# Helix and tail contacts in a minibinder for a putative 3-methyladenine DNA glycosylase

The target was a putative 3-methyladenine DNA glycosylase from Youngiibacter, and the binder was a minibinder of 74 residues.

Target sequence: MSGLKTLGNDFFERDARTVAIELLGKVIEVRDGDICCSAVITETESYSGFEDKASHAFGGRVTDRNRVMYGKSGIIYVYLVYGMHVLLNIVTGEEGFPAAVLIRSALPKEGIPTMAERRFGKRPEQLTGKQLASLAIGPGNLTKALGITMEDYGFEINGICGQRSISLFDSGFVPEYYSSPRIGVGYAEEWAEVPWRFSIRDGFSKF

Starting binder sequence: QKISREELVEIFYVLFYIIIQILSKIKNPSDEVIEEILEYFEKILKQKYKGNSELIKEFIKKMRIRLRLIFPPS

Here is the predicted structure of the unmutated complex.
Amino acid sequence: MSGLKTLGNDFFERDARTVAIELLGKVIEVRDGDICCSAVITETESYSGFEDKASHAFGGRVTDRNRVMYGKSGIIYVYLVYGMHVLLNIVTGEEGFPAAVLIRSALPKEGIPTMAERRFGKRPEQLTGKQLASLAIGPGNLTKALGITMEDYGFEINGICGQRSISLFDSGFVPEYYSSPRIGVGYAEEWAEVPWRFSIRDGFSKF
Amino acid sequence: QKISREELVEIFYVLFYIIIQILSKIKNPSDEVIEEILEYFEKILKQKYKGNSELIKEFIKKMRIRLRLIFPPS
């Protein structure tokens, strides 16, 4: 990763849909001392504005939890679902307008042995091929594989805190993508149908 | 020899992991290096599983796409 360029603040100061699409193919890296894990982002979702019934900021709601959505772009917004799964969001857009991108899936690159230990308590050679393929597929699996926790709340992408950083790098590659409805937002009525989930074309095809 | 599609899928997921480990030790692996590795494994797999030759060809094409995501062209 050290040869790639980080995504600057101007990348995140754009609308959530544009950021979600352009994050496809980018590299997410989590460094913690001597441990480094990285993966290529393959699936994202965008959540934007006061009218998006699937967003935590619907109706202009401000809570202690979602306050960062209204702040500067490029800030990490993590939250728990079901009391155990950490979901990674990155704040986008202008300050004052609540928008974010959820990172849903990625293809592992560096640190696969660490990811295997985190996900399954096993070395990679002890996993089935399907278990290997699943390491960072799904937003809770992705954060567990990468070692992203609730302690990352409010920190900056590309920022360094002690020996820890969560960084996003431009890979130089722009993949083809397709759109689908977001997952798990059935409560959002008509907003459950907007095609704001973005996936790399052919990168996720089953063999 | 012919194996089930499910067994072939399992082999390819493991193979993908192995190839990532090989390529990760190379600074900026070229398209030629990636293609040589894919040709080597395609040949071995087609020889061992002659009844699956068309599926192996298809899966190698999908493997190439995935490897380009992780190791993009220069």
């Amino acid at each position: 990763m050290s040869g790639l360029k980080t995504l600057g603040n101007d990348f995140f100061e754009r609308d959530a849909r544009t950021v979600a699409i352009e994050l496809l193919g980018k590299v997410i890296e989590v460094r913690d001392g001597d441990i480094c894990c990285s993966a290529v982002i393959t699936e994202t979702e965008s959540y934007s504005g006061f009218e998006d019934k699937a967003s935590h900021a619907f109706g202009g709601r401000v809570t202690d939890r979602n306050r960062v959505m209204y702040g500067k772009s490029g800030i990490i917004y993590v939250y728990l679902v079901y009391g155990m799964h950490v979901l990674l969001n990155i704040v986008t857009g202008e300050e004052g307008f609540p928008a974010a991108v959820l990172i849903r899936s990625a293809l592992p690159k560096e640190g696969i042995p660490t990811m295997a230990e985190r996900r399954f308590g096993k070395r990679p050679e002890q996993l089935t091929g399907k278990q290997l393929a699943s390491l960072a597929i799904g937003p809770g699996n992705l954060t567990k594989a990468l070692g992203i926790t609730m302690e990352d709340y409010g920190f900056e992408i590309n920022g360094i805190c002690g020996q820890r950083s969560i960084s996003l790098f431009d890979s130089g590659f722009v993949p083809e993508y397709y759109s689908s409805p977001r997952i798990g937002v059935g409560y959002a009525e008509e907003w459950a149908e907007v095609p704001w989930r973005f996936s790399i074309r052919d990168g996720f095809s089953k063999f | 020899q012919k194996i089930s599609r499910e067994e072939l899928v399992e082999i390819f997921y493991v193979l993908f992991y192995i190839i990532i480990q090989i390529l990760s030790k190379i600074k900026n692996p070229s398209d030629e290096v990636i293609e040589e590795i894919l040709e080597y494994f395609e040949k071995i797999l087609k020889q061992k599983y002659k009844g699956n030759s068309e599926l192996i060809k298809e899966f190698i094409k999908k493997m190439r796409i995935r490897l380009r995501l992780i190791f993009p062209p220069s």

All structures and binding outcomes described here were computed, and none was measured at the bench.

## The end of helix 3 and the C-terminal tail

The first design combined two mutations, Ile65 to Phe and Phe71 to Trp. Ile65, near the end of the binder's helix 3, made only slight contact with the target's Asp202, and Phe71, in the tail that follows, had an equally slight contact with the target's Lys109. Computationally, the binder carrying both mutations bound favorably compared with the starting design, and it became the parent. Phe65 now lay against Ile200 as well as Asp202, whereas Trp71 touched Lys109 no more than Phe71 had. Elsewhere, the binder's Ile20 gained a contact with Ile112 and its Tyr13 lost one with Lys130. The larger aromatic side chain at 65 probably covered more nonpolar surface, although the two mutations were not separated.

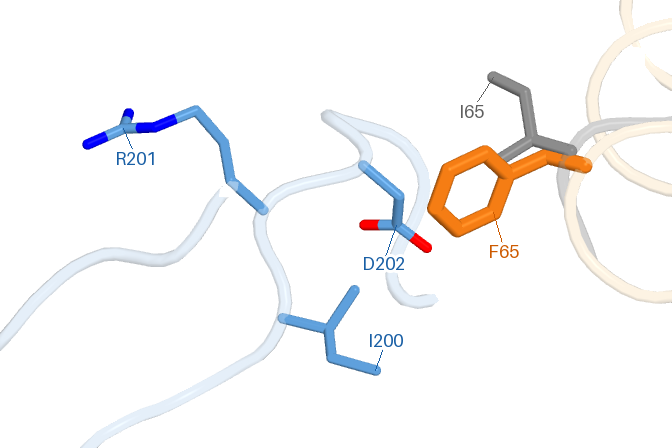
Close-up of Ile65 to Phe near target residues Ile200, Arg201 and Asp202, with the old side chain in gray, the new one in orange and the target's residues in blue. These views use one predicted model apiece and draw its polar contacts as dashes; some don't hold up in repeat predictions, and the text doesn't count them.

## The end of helix 1 at Lys109

The next design changed Ser24 to Asn, at the end of the binder's helix 1, where the serine only grazed the target's Lys109. As I read the prediction, Ser24 to Asn was a gain for binding, and Asn24 was carried forward in the new parent. Its side chain formed a hydrogen bond to the backbone of Lys109. Asparagine is longer than serine and still polar, which probably let it reach a partner that serine did not. As the only mutation in this design, it can be credited with the predicted gain.

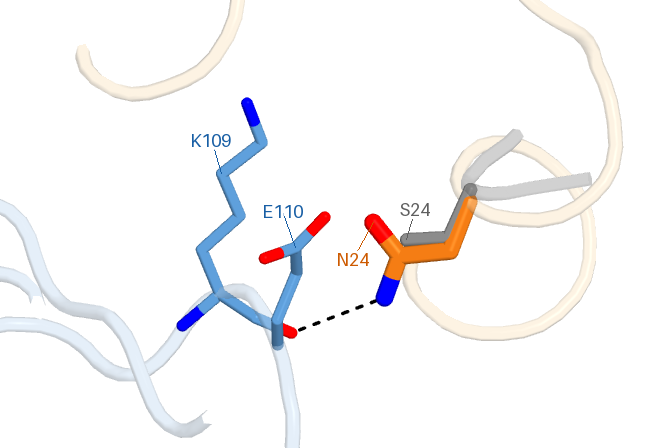
Close-up of Ser24 to Asn beside target residues Lys109 and Glu110.

## Around the target's Phe207

Two mutations were then made against Phe207, the last residue of the target: Val9 to Ala in helix 1 and Phe59 to Tyr in helix 3. Both original side chains lay against that ring. The predicted binding strength of the double mutant seemed level with that of the parent, which was kept. Ala9 and Tyr59 both still touched Phe207. The hydrogen bond to the Phe207 backbone passed from the binder's Arg5 to its Tyr13, an exchange that may account for the lack of net change.

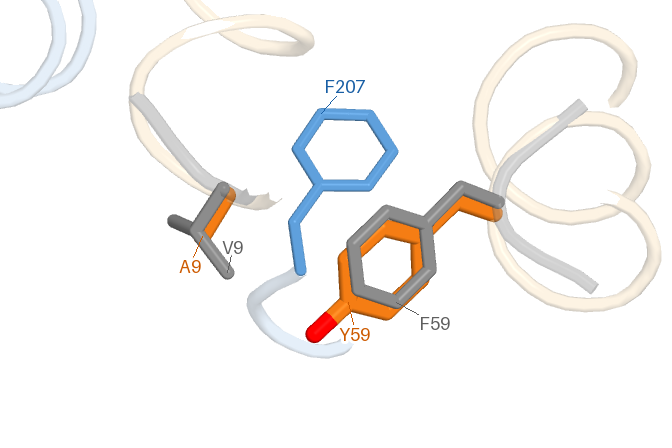
Close-up of Phe59 to Tyr and Val9 to Ala around target residue Phe207.

## The middle of helix 1

Another design carried Val14 to Ile, Tyr17 to Leu and Met63 to Leu. In the parent, Val14 made slight contact with the target's Gly129 and Leu132, Tyr17 sat among Ile112, Pro124 and Leu132, and Met63, in helix 3, rested on Phe207. Relative to the parent, the three mutations together made the predicted interaction weaker, and they were not kept. Leu17 and Leu63 retained their predecessors' contacts, while Ile14 had no steady contact with the target. Losing the aromatic ring at 17 may have mattered, but the contacts do not settle which mutation was responsible.

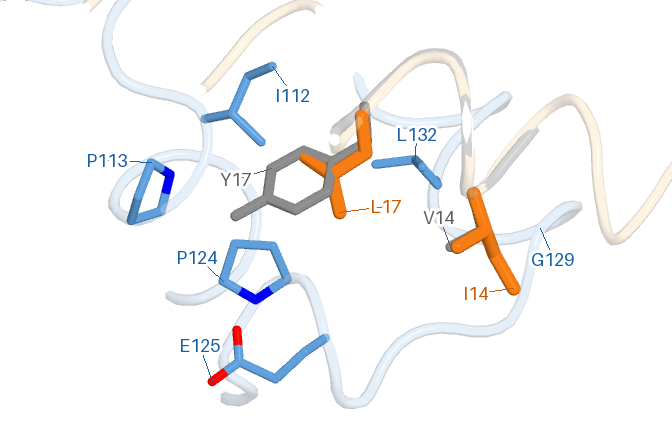
Close-up of Tyr17 to Leu and Val14 to Ile near target residues Ile112, Pro113, Pro124, Glu125, Gly129 and Leu132.

The following design changed Glu10 to Leu. Glu10 touched the target's Thr128, and its side chain formed a hydrogen bond to the backbone of Gly129. It was through this single mutation that the binder was modified, and its predicted affinity for the target fell sharply, so the parent stayed as it was. Leu10 still rested on Gly129, but a leucine side chain cannot form hydrogen bonds, and the loss of that bond is the likely reason.

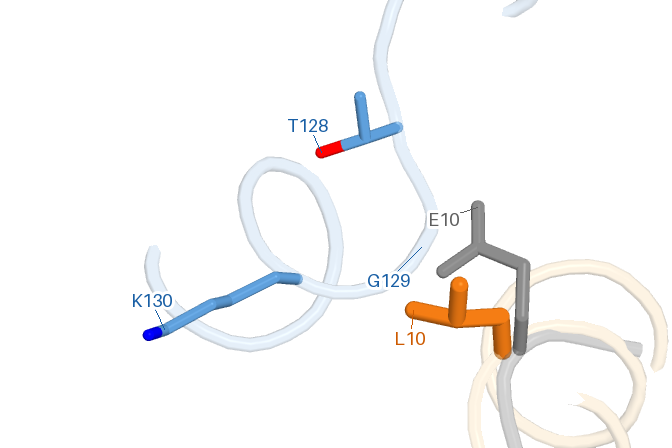
Close-up of Glu10 to Leu near target residues Thr128, Gly129 and Lys130.

## Helix 3 over the target's C-terminal end

Arg66 to Met was tested next. Arg66 lay against Phe207, and its side chain held the backbone of the target's Ser205 through a hydrogen bond. Computationally, the binder carrying Met66 bound comparably to the parent, which was retained. Met66 gave up the hydrogen bond but touched both Phe204 and Phe207. The added nonpolar contact probably offset the polar one.

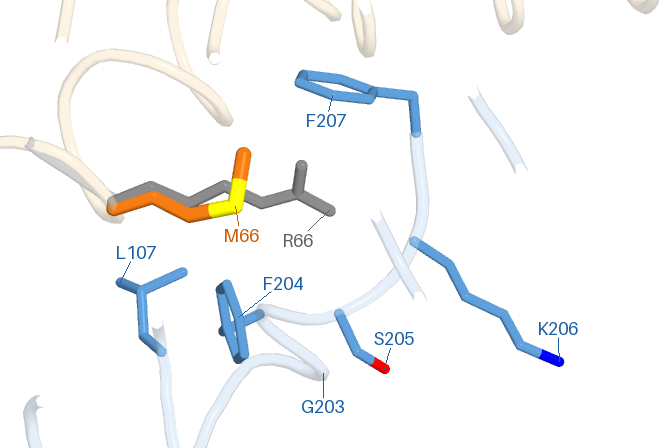
Close-up of Arg66 to Met near target residues Leu107, Gly203, Phe204, Ser205, Lys206 and Phe207.

One turn earlier in the same helix, Met63, which rested on Phe207, was changed to Gln. In my reading of the prediction, Met63 to Gln was a non-event for binding, and the parent did not change. Gln63 kept only a slight contact with Phe207, and Arg66 lost its hydrogen bond to Ser205, while Glu10 gained a contact with Gly129. These shifts ran in both directions and do not fully explain the result.

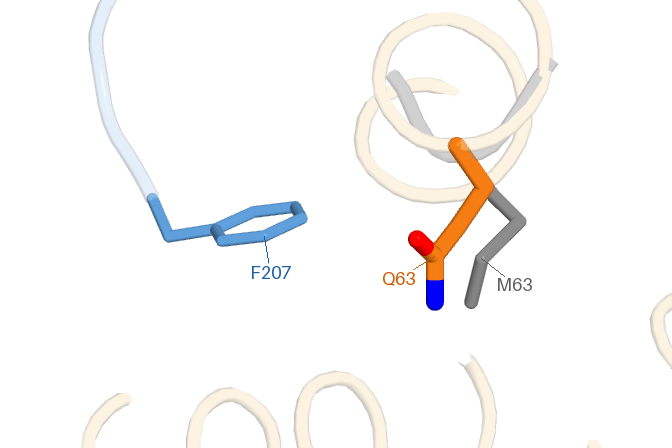
Close-up of Met63 to Gln at target residue Phe207.

## Both helices together

A triple mutant then combined Glu10 to Phe, Asn24 to Glu and Ile70 to Ala. Glu10 and Asn24 held the backbones of Gly129 and Lys109 respectively through hydrogen bonds, and Glu10 also touched Thr128. Ile70, at the end of helix 3, lay against the target's Val40, Leu107 and Lys109. The predicted binding strength of this variant seemed far lower than that of the parent, which was kept. The model did not place the binder reliably, so no new contacts can be read. Phe10, like Leu10, could not have replaced the glutamate's hydrogen bond, but the share of each mutation is unknown.

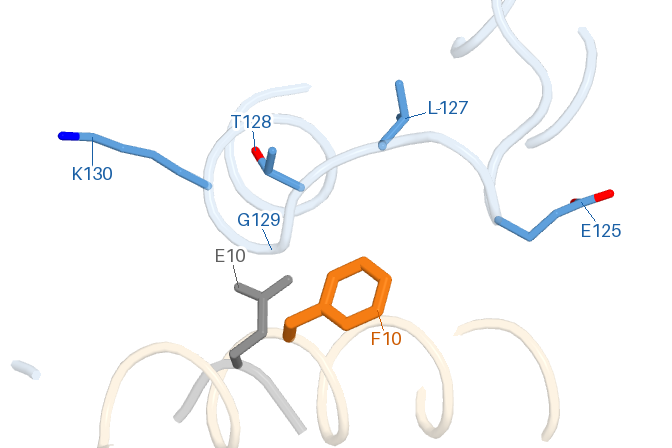
Close-up of Glu10 to Phe near target residues Glu125, Leu127, Thr128, Gly129 and Lys130.

The next design paired Tyr17 to Arg with Arg66 to Gln. Tyr17 occupied the nonpolar site formed by Ile112, Pro124 and Leu132, and Arg66 touched Phe207 and bonded to the Ser205 backbone. Relative to the parent, the pair made the predicted interaction much weaker, and neither mutation was carried forward. Again the binder had no dependable placement. A positive charge facing the nonpolar site at 17 is a plausible cause, though the pair was never split.

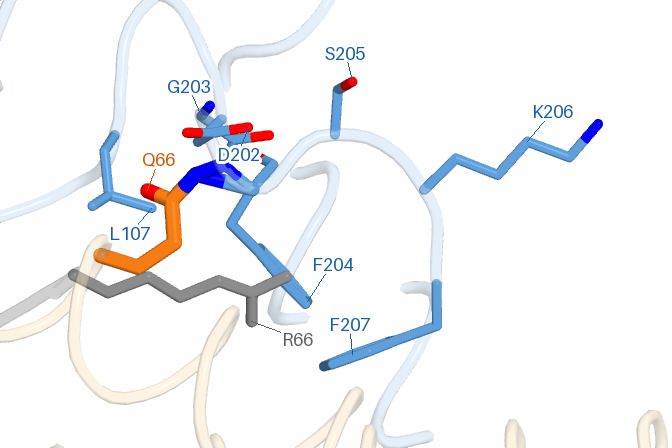
Close-up of Arg66 to Gln near target residues Leu107, Asp202, Gly203, Phe204, Ser205, Lys206 and Phe207.

Position 10 was then changed alone, from Glu to Val, again replacing the side chain that touched Thr128 and bonded to the Gly129 backbone. With Glu10 to Val as the only modification, the predicted affinity dropped steeply, and the parent was unchanged. Val10 made only a glancing contact with Gly129. As with leucine, the missing hydrogen bond is the likely reason.

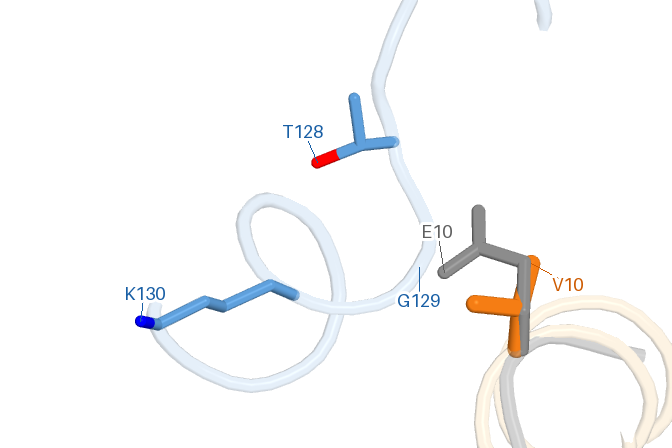
Close-up of Glu10 to Val near target residues Thr128, Gly129 and Lys130.

## The nonpolar face of helix 3

Two mutations followed in helix 3, Phe65 to Leu and Leu69 to Ile. Phe65 touched Ile200, Asp202 and Gly203, and Leu69 touched Leu107, Phe173 and Ile200. Computationally, this double mutant bound comparably to the parent, which stayed in place. Leu65 kept only Asp202, while Ile69 held all its predecessor's contacts and added Val40 and Gly203. The gains at 69 may have balanced the losses at 65, since all four side chains are nonpolar.

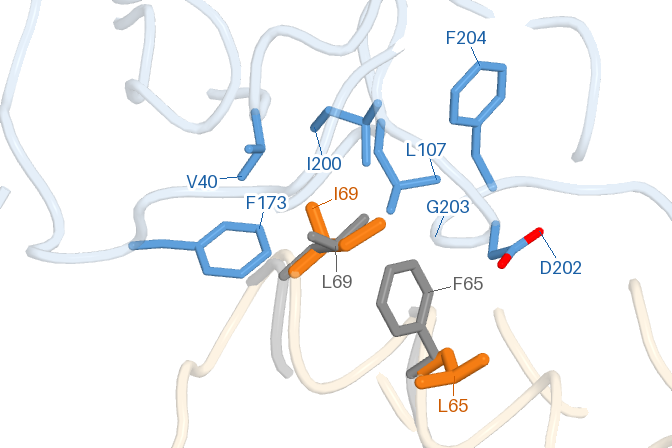
Close-up of Leu69 to Ile and Phe65 to Leu near target residues Val40, Leu107, Phe173, Ile200, Asp202, Gly203 and Phe204.

The next design carried Val9 to Ala, Ile20 to Val and Ile70 to Leu. In the parent, Val9 lay on Phe207, Ile20 on Ile112, and Ile70 on Val40, Leu107 and Lys109. I take the three mutations together to be a predicted gain for binding, and all three entered the new parent. Ala9 kept Phe207, Val20 moved to Lys109, and Leu70 kept its three neighbors while its backbone formed a hydrogen bond to Lys109. Tyr13 and Lys62 gained hydrogen bonds to the Phe207 backbone and to Ser205, Phe65 gained Phe204, and Arg5 lost its bond to Phe207. The added polar contacts may have helped, but no single mutation can be credited.

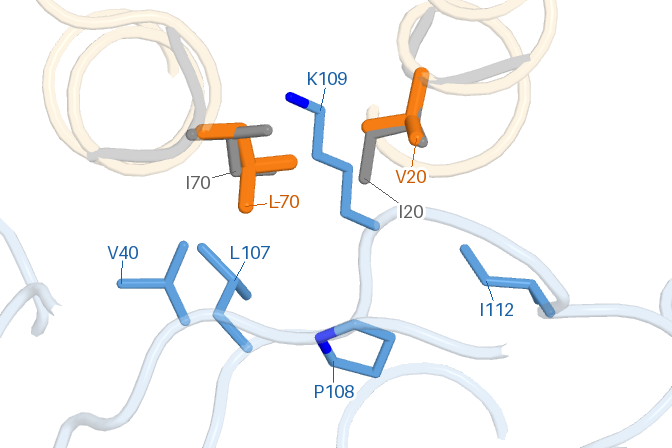
Close-up of Ile70 to Leu and Ile20 to Val near target residues Val40, Leu107, Pro108, Lys109 and Ile112.

Phe12 to Ile, Phe59 to Arg and Leu69 to Phe were then introduced together. Phe12 and Phe59 both rested on Phe207, and Leu69 touched Val40, Leu107, Phe173 and Ile200. The predicted binding strength seemed far lower than the parent's, and the mutations were dropped. Ile12 stayed on Phe207, Arg59 also bonded to that residue's backbone, and Phe69 touched seven target residues, including Gly25, Thr42 and Pro175, though no longer Leu107. Contacts therefore do not explain the drop; the bulkier ring at 69 may have fitted poorly.

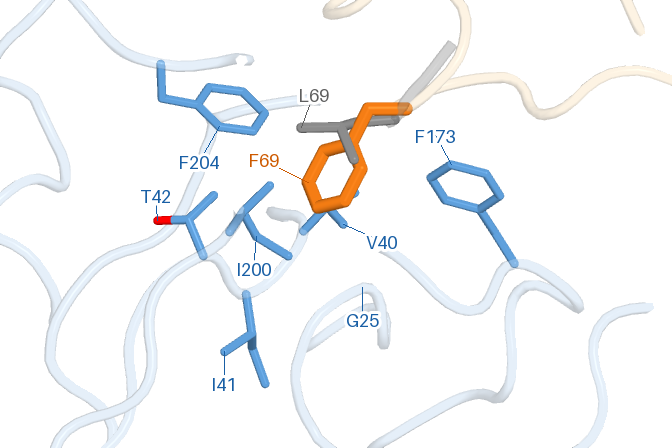
Close-up of Leu69 to Phe near target residues Gly25, Val40, Ile41, Thr42, Phe173, Ile200 and Phe204.

## Helix 1 revisited

Tyr13 to Asn was tested alone. Tyr13 lay against Gly129, Ala133 and Phe207, and its side chain bonded to the Phe207 backbone. Relative to the parent, the mutation made the predicted interaction neither stronger nor weaker, and Tyr13 was kept. Asn13 retained only Gly129. Such a loss of contact would ordinarily suggest weaker binding, and the contacts do not explain why none was predicted.

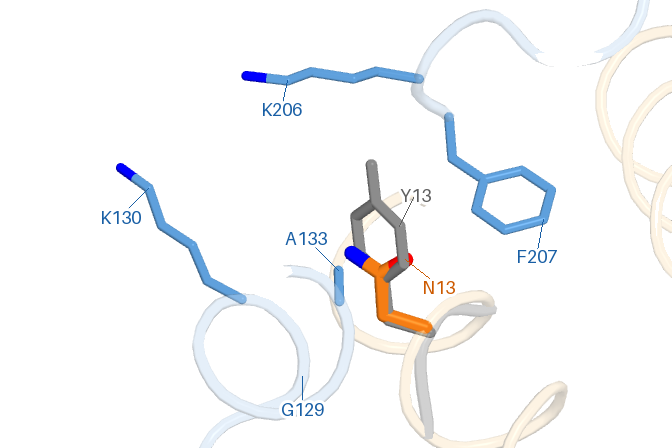
Close-up of Tyr13 to Asn near target residues Gly129, Lys130, Ala133, Lys206 and Phe207.

Another triple mutant joined Tyr17 to Asp, Arg66 to Ala and Leu70 to Asn. Tyr17 still filled its site by Ile112, Pro124 and Leu132. Arg66 touched Leu107, Phe204 and Phe207 and bonded to the backbones of Phe204 and Ser205, and Leu70 lay on Val40, Leu107 and Lys109. Through these three mutations the binder's predicted affinity fell heavily, and the parent was retained. The model gave no trustworthy placement. Polar side chains had replaced nonpolar contacts at 17 and 70, a likely but unseparated cause.

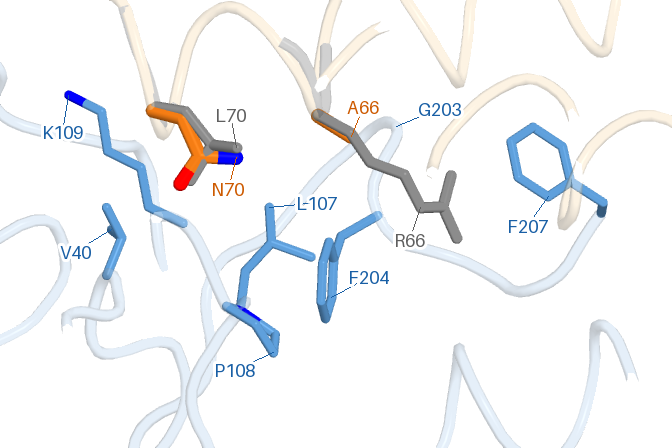
Close-up of Arg66 to Ala and Leu70 to Asn, with the variant laid onto the earlier design's pose, near target residues Val40, Leu107, Pro108, Lys109, Gly203, Phe204 and Phe207.

Phe16 to Ile, Gln21 to Val and Met63 to Tyr formed the next design. Phe16 lay on Leu107, Gln21 had slight contacts with Lys109, Ile112 and Pro113, and Met63 rested on Phe207. Computationally, this variant bound much less favorably than the parent, which remained unchanged. None of the three new side chains kept a steady contact, and Ala9 and Phe12 also lost Phe207. The broad loss of nonpolar contact fits the prediction, but does not identify a single cause.

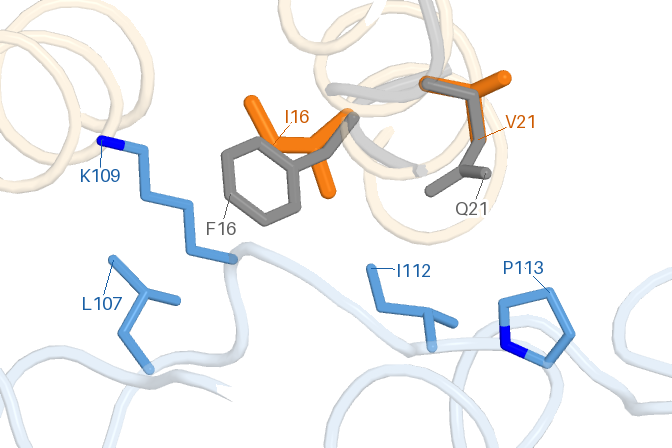
Close-up of Gln21 to Val and Phe16 to Ile near target residues Leu107, Lys109, Ile112 and Pro113.

## The resulting interface

The best design overall was the parent that carried Ala9, Val20, Asn24, Phe65, Leu70 and Trp71. Its predicted binding was far better than that of the starting design.

Final binder sequence: QKISREELAEIFYVLFYIIVQILNKIKNPSDEVIEEILEYFEKILKQKYKGNSELIKEFIKKMRFRLRLLWPPS

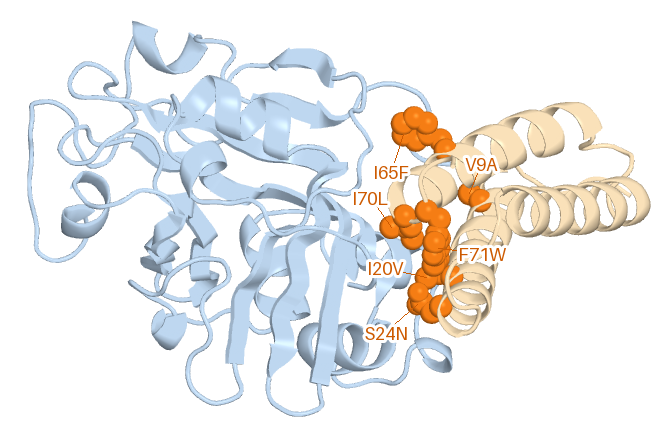
The whole final complex, with the target in pale blue, the binder in pale orange and the side chains that differ from the start shown as orange spheres.

## What this target wants from a binder

The predictions favored a hydrogen-bonding side chain at each end of helix 1's contact surface. Glu10, facing Gly129, was the clearest requirement: leucine and valine each brought a large predicted loss on their own, so nonpolar replacements there are best avoided. Asn24, facing the Lys109 backbone, was predicted to improve on serine.

Between them, position 17 faced a nonpolar site of Ile112, Pro124 and Leu132. Tyrosine was the best residue tried, and designs with leucine, arginine or aspartate all fared worse, although always alongside other mutations. Charge there looks risky rather than proven harmful.

On helix 3, nonpolar side chains suited positions 65, 69 and 70, which met Val40, Leu107, Ile200 and their neighbors. Leucine at 65 with isoleucine at 69 was about as good as the parent pair, whereas phenylalanine at 69 and alanine or asparagine at 70 appeared only in much weaker combinations.

Around Phe207 the predictions were more forgiving. Asparagine at 13, glutamine at 63 and methionine at 66 each made little difference alone, so a contact seen in a model was not always one that binding was predicted to depend on.